Minibinder design against an arrestin-like protein from Posidoniimonas

The target was an arrestin-like N-terminal domain-containing protein from Posidoniimonas.

Target sequence: MTQLSSNPTAPLEPDVVIRFADSRRELDAGETLSASVSVLNADQLECRSAEVSVVWRTVGKGDEDLEVHFFERLLGDAAAFAEPYLIEATLPDSPLSYDGVSVKICWSVRLRLSLGGYRTHVTEAPFRLGAVGAPQAKAPA

Starting minibinder: SYRKKALEILEYALEPAGDEKIPKKFLKALEKIKEKSKSREELREGFEKAIKSFGLEEYISEEILDDLVFIFNNLMR

The predicted pose of the binder on its target:
Amino acid sequence: MTQLSSNPTAPLEPDVVIRFADSRRELDAGETLSASVSVLNADQLECRSAEVSVVWRTVGKGDEDLEVHFFERLLGDAAAFAEPYLIEATLPDSPLSYDGVSVKICWSVRLRLSLGGYRTHVTEAPFRLGAVGAPQAKAPA
Amino acid sequence: SYRKKALEILEYALEPAGDEKIPKKFLKALEKIKEKSKSREELREGFEKAIKSFGLEEYISEEILDDLVFIFNNLMR
């Protein structure tokens, strides 16, 4: 249980929870990813909109590239997070997650909140996209 | 794109070779090999042969070779 500040004049950090179905963070190519996004202190925030996405990025030498596989923009009551927001996204055949010496491919579910006062907040929950039937890899923390 | 990422890797790995034209030349050779390859195994074999032909074994490790094969193979249709 996360402790919340009782001082109303202090800026509050969003308390974001991204849960994967069955707590699986190692998913197969072609599988439908199911996840929920919760903002536990949403009623104490002035959340104007939110963006939920499934992304992958290249990390390594040179520029970091980010690619969006799935995207939904939440407005109005959906951006209030009165209840968890559910997403489903069919995962592609490629690129698979990869942990190379000169390049890495990193997949995640991403939440971006647009808050009052021109504030933004980003939370990402990593997952691994593997080939069907691939040997199990260490799950990310 | 895979081409940009492959070039970045090659420029870093081949900097000690001291010939600023080699990364682009080698990349072009890899691209031709990709056009001809019908499997990941053919791609890797072709890349290995290209490394030897260019005399780049001391710069391109097995791990870097694996990364290059991954990039070219994993940008599938």

All structures and binding outcomes here were predicted by a computer model of the interface, not measured.

Variant K5E+D67Q+F70Y+M76Y was predicted to bind far more loosely than its parent, the starting design. In the parent's fourth helix, D67 hydrogen bonded to target Y98 and S102 and the backbone of V101 and S102, while binder F70 lay against target Y98 and I105. In the first helix, K5 touched target T58 and bonded to the backbone of D63. The variant could not be placed reliably. Lengthening and neutralizing D67, or bringing an acid near target D63, may have been responsible.

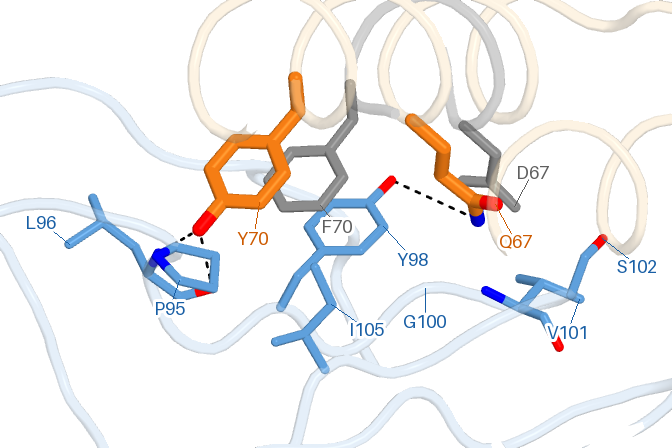
D67Q and F70Y near target Y98, S102 and I105, with old side chains gray, new ones orange and target residues blue. In every panel, a dashed line is a polar contact in that particular model; the text follows the consensus of the predictions, so the two can differ.

For N74Q, modelled affinity was higher than the parent's. In the fourth helix, N74 had made a backbone hydrogen bond to target S94. Glutamine instead rested against target L96 and bonded to its backbone, probably because the extra methylene let the amide reach that part of the loop. This variant became the parent.

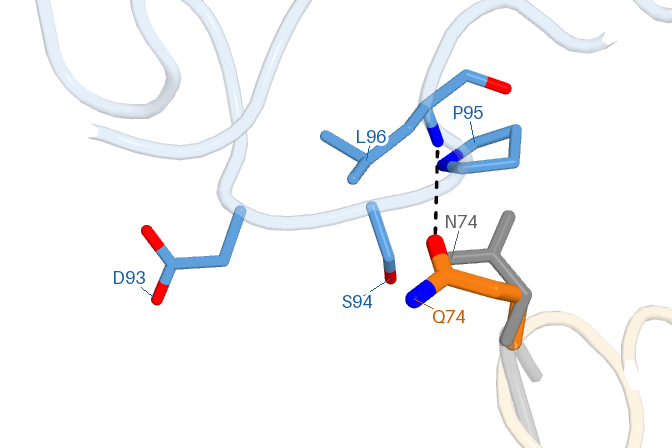
N74Q beside target S94, P95 and L96.

K5R+Y12D+I51R+Q74N was expected to lower affinity. Binder R5 added a hydrogen bond to the backbone of target K61, D12 formed a salt bridge with that lysine, and R51 made no lasting contact. However, restoring N74 gave up target L96, and binder I9 lost target V103. Undoing the earlier gain plausibly contributed, despite the new polar contacts.

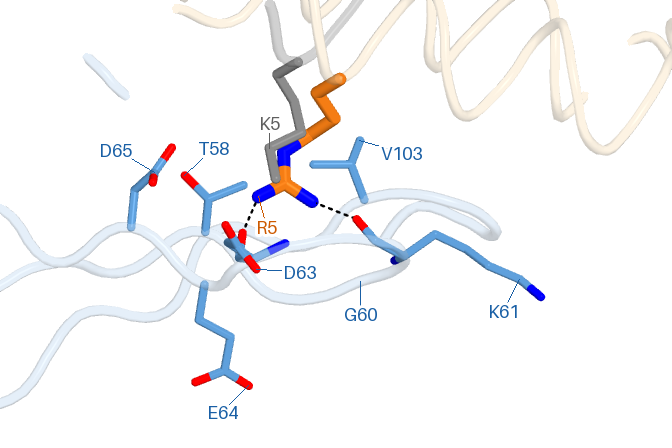
K5R near target T58, K61 and D63.

With K5A+I9L+E63K+D67N, the prediction was a large impairment. No dependable binding arrangement emerged. In the parent, I9 had touched target S102 and V103, and E63 had touched target V101. Asparagine at binder position 67 kept aspartate's size but replaced a hydrogen bond acceptor with a donor, which may have suited the target loop poorly, though the other swaps clouded that reading.

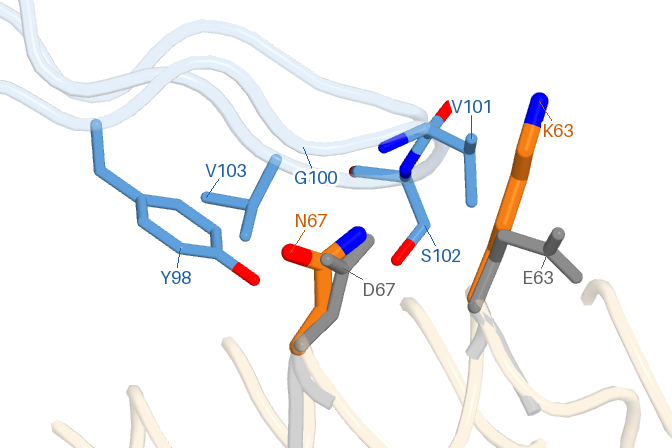
D67N and E63K overlaid on the parent's pose, near target Y98, V101 and S102.

In the model, E48R appeared to leave the binder about as good at binding as before. This third-helix position had no persistent target contact with either side chain, which probably explained why charge reversal was tolerated. The parent was kept.

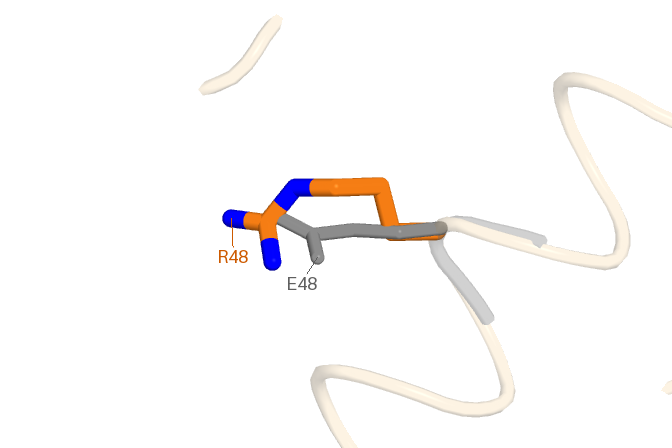
E48R, with no target residue near enough to draw.

Variant Y2F+K5N+E8L+Y12I was computed to bind much more loosely. All four swaps lay in the first helix, and the binder shifted on the target. F2 lost the contact that Y2 had made with target W56, while N5 only grazed target T58 and lost the bond to the D63 backbone. Binder L8 remained peripheral, and I12 still met target K61. The helix seemed less well anchored.

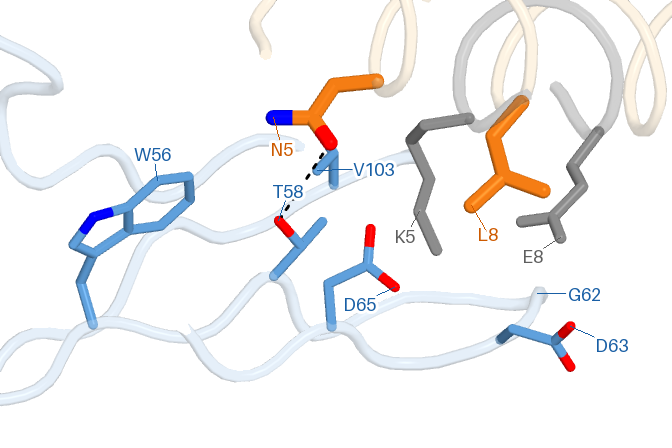
K5N and E8L near target T58, G62 and D63.

For K5S+E8Q+I9V+I64L, predicted affinity was lower. Binder S5 and Q8 had no sustained target contact, V9 kept target S102 but lost V103, and L64 remained marginal. The shorter side chains at positions 5 and 9 probably could not reach across to the target's strands.

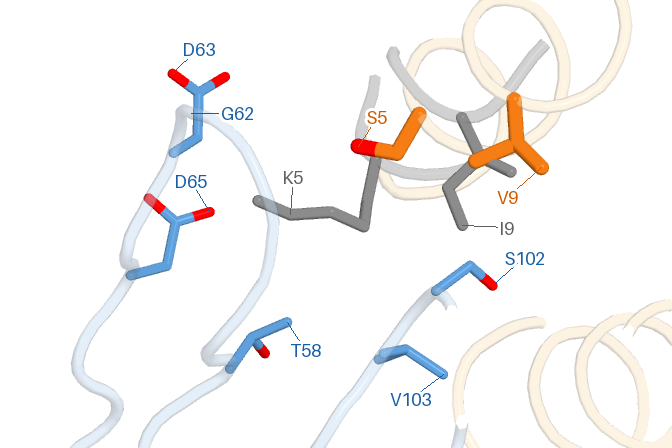
K5S and I9V near target T58, D63, S102 and V103.

D67S alone was expected to reduce affinity sharply. The model no longer settled on a trustworthy complex. Aspartate's carboxylate can accept several hydrogen bonds at once, and a short, neutral serine presumably could not sustain the network with the target loop from Y98 to S102. This isolated binder D67 as important and suggested that its loss had also hurt the earlier variants lacking it.

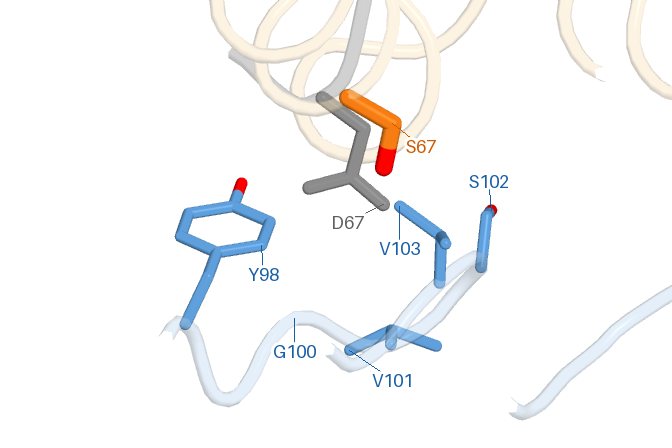
D67S beside target Y98, G100, V101 and S102.

With K5R+I22A+A29E+M76A, the computed verdict was an improvement. Binder R5 kept lysine's contact with target T58 and traded the backbone bond for salt bridges to target D63 and D65. Binder K4 also gained a bridge to target D65, while Q74 and L75 picked up target P95 and I105, respectively. The other swapped positions stayed off the interface, so arginine's broad, charged tip was the likeliest cause, although it was never tested alone and had also appeared in a weaker variant. All four swaps passed into the new parent.

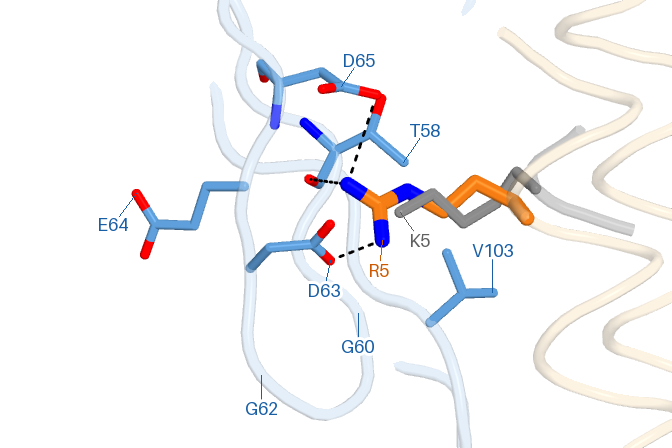
K5R near target T58, D63 and D65.

I71V appeared to leave modelled binding neither better nor worse. Removing a methyl group from this fourth-helix residue thinned its contact with target V103. Meanwhile, binder I64 settled against target V101 and binder R5 bonded to the target D63 backbone, perhaps compensating. The parent retained I71.

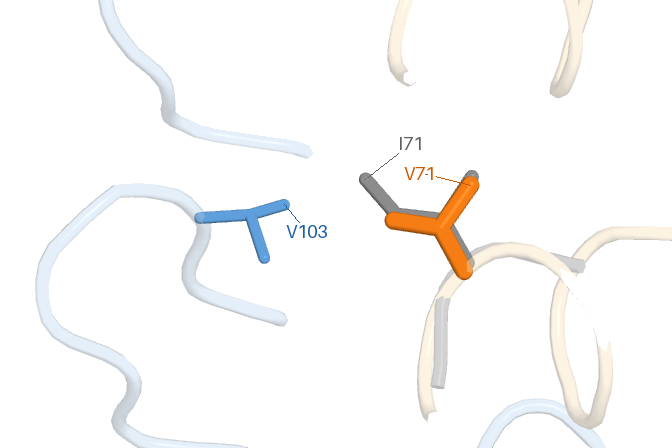
I71V beside target V103.

Variant R5E+E63W+I64T+F70L was predicted to bind far less tightly. Its position on the target was too uncertain to assign contacts. Glutamate at binder position 5 would be expected to repel target D63 and D65, which arginine had bridged, and leucine removed the ring that had met target Y98 and I105. Either could have mattered, as could the two swaps beside target V101.

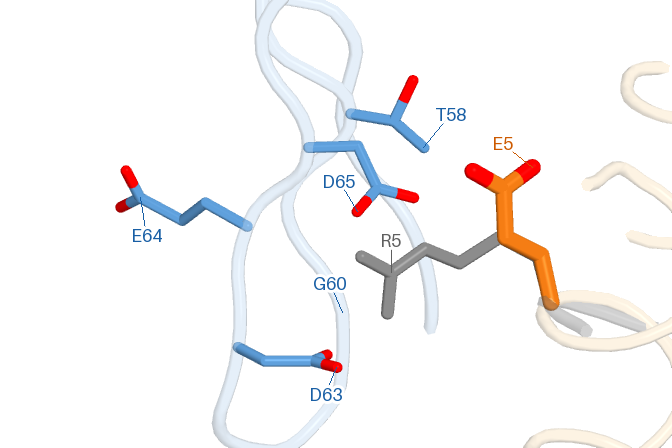
R5E overlaid on the parent's pose, near target T58, D63 and D65.

For E8I+I64L+F70V+I71G, computed affinity was much lower. The model found no convincing placement. The parent's F70 and I71 had together covered target Y98, V103 and I105. Shrinking both probably left that hydrophobic patch poorly filled, and glycine may also have destabilized the fourth helix.

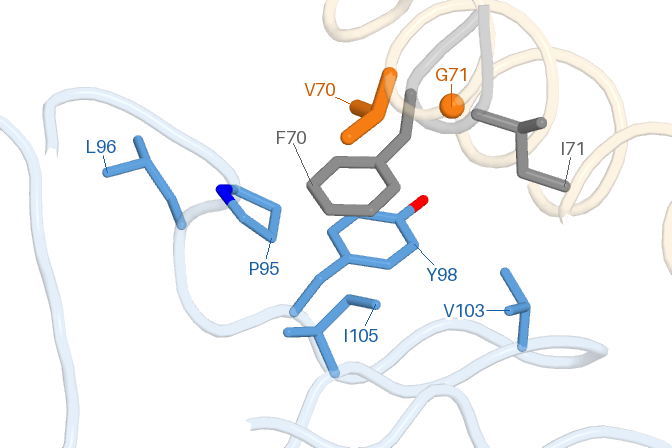
F70V and I71G overlaid on the parent's pose, near target Y98, V103 and I105.

K4A+I9Y+Q74T+L75A was expected to weaken affinity greatly. The complex was again uncertain, but each swap altered an existing contact. In the parent, K4 bridged target D63 and D65, I9 met target S102, Q74 held target P95 and L96, and L75 nestled among target W56, P95 and I105. The alanines removed both charge and nonpolar bulk, so no single cause could be picked out.

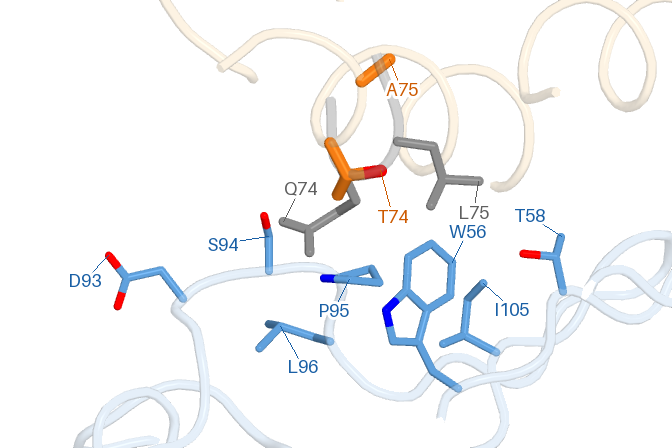
Q74T and L75A overlaid on the parent's pose, near target W56, P95, L96 and I105.

Introducing S1T+E8Q+I9A+L75I severely impaired predicted binding. Binder I75 only brushed target P95 and lost W56 and I105, while binder A9 scarcely reached target S102. T1 and Q8 offered little or no contact, and binder R5 lost its bridge to target D63. Isoleucine branches closer to the backbone than leucine, so shape may have mattered at position 75, though that swap was not isolated.

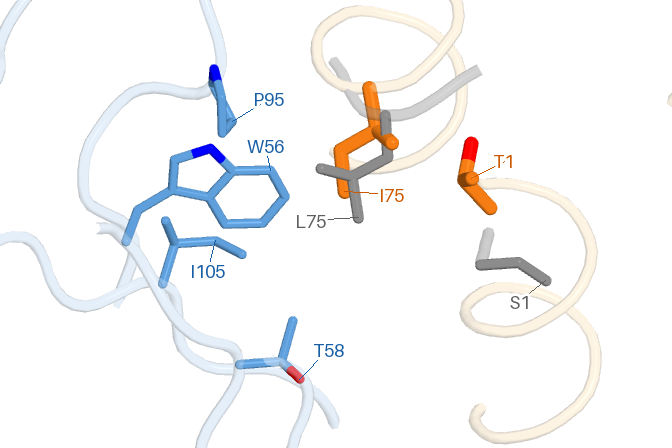
L75I and S1T, with target W56, T58, P95 and I105.

In the model, S1N+I64Y+D67H+I71E left the binder far worse at binding. No reliable bound structure resulted. Histidine put a bulky ring in place of the carboxylate of binder D67, and E71 put a charge where isoleucine had met nonpolar target V103. Given D67S, losing the aspartate might have been enough by itself.

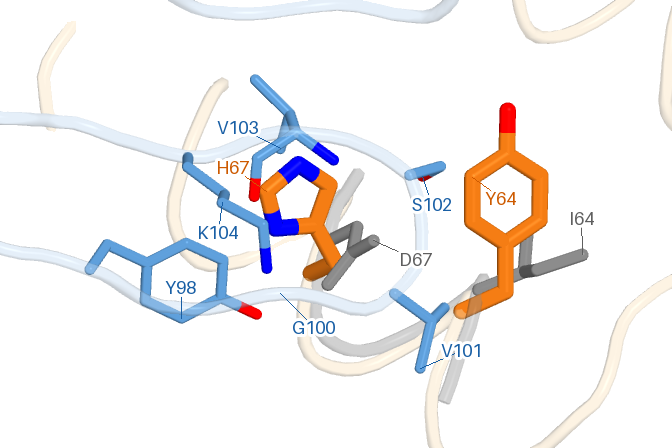
D67H and I64Y overlaid on the parent's pose, near target Y98, V101 and S102.

Variant E8K+K24E+F70H+Q74E was predicted to be a much looser binder. H70 kept target Y98 but lost I105, whereas E74 retained glutamine's contacts with target P95 and L96. Binder K8 removed a like-charge pairing with target D63 without forming a salt bridge, and both K4 and R5 lost their bridges to that aspartate. Binder E24 stayed off the interface. The smaller, more polar ring and the lost bridges were both plausible causes.

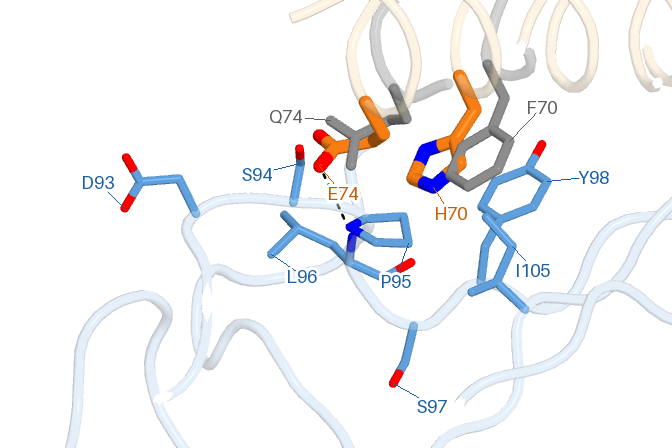
Q74E and F70H near target P95, L96, Y98 and I105.

The best design carried K5R+I22A+A29E+N74Q+M76A and was predicted to bind far better than the start.

Final sequence: SYRKRALEILEYALEPAGDEKAPKKFLKELEKIKEKSKSREELREGFEKAIKSFGLEEYISEEILDDLVFIFNQLAR

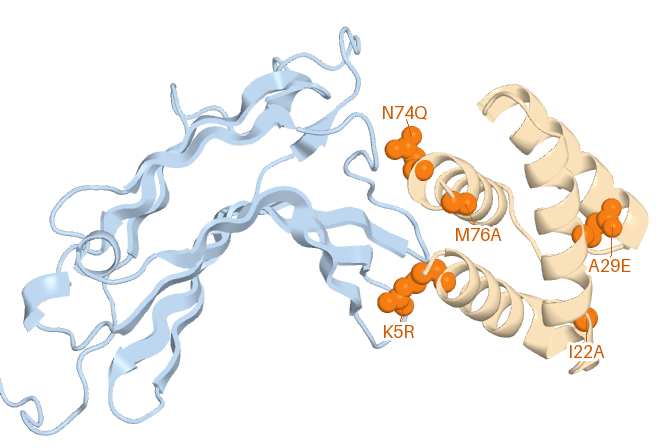
The final complex, with the target pale blue, the binder pale orange and side chains that differ from the start as orange spheres.

Overall, the predictions favored aspartate at binder position 67, hydrogen bonding to the target loop from Y98 to S102, and glutamine over asparagine at 74, reaching target L96. Single swaps supported both. On the weaker evidence of combined swaps, they favored phenylalanine at 70 against target Y98 and I105, leucine at 75 against target W56, P95 and I105, and isoleucine at 9 beside target S102. They also favored long, basic side chains at binder positions 4 and 5, facing target D63 and D65. Position 71 tolerated isoleucine or valine beside target V103. The predictions argued most clearly against replacing binder D67, and more tentatively against an acidic or short residue at 5, glycine or a charge at 71, and smaller or reshaped side chains at 70 and 75.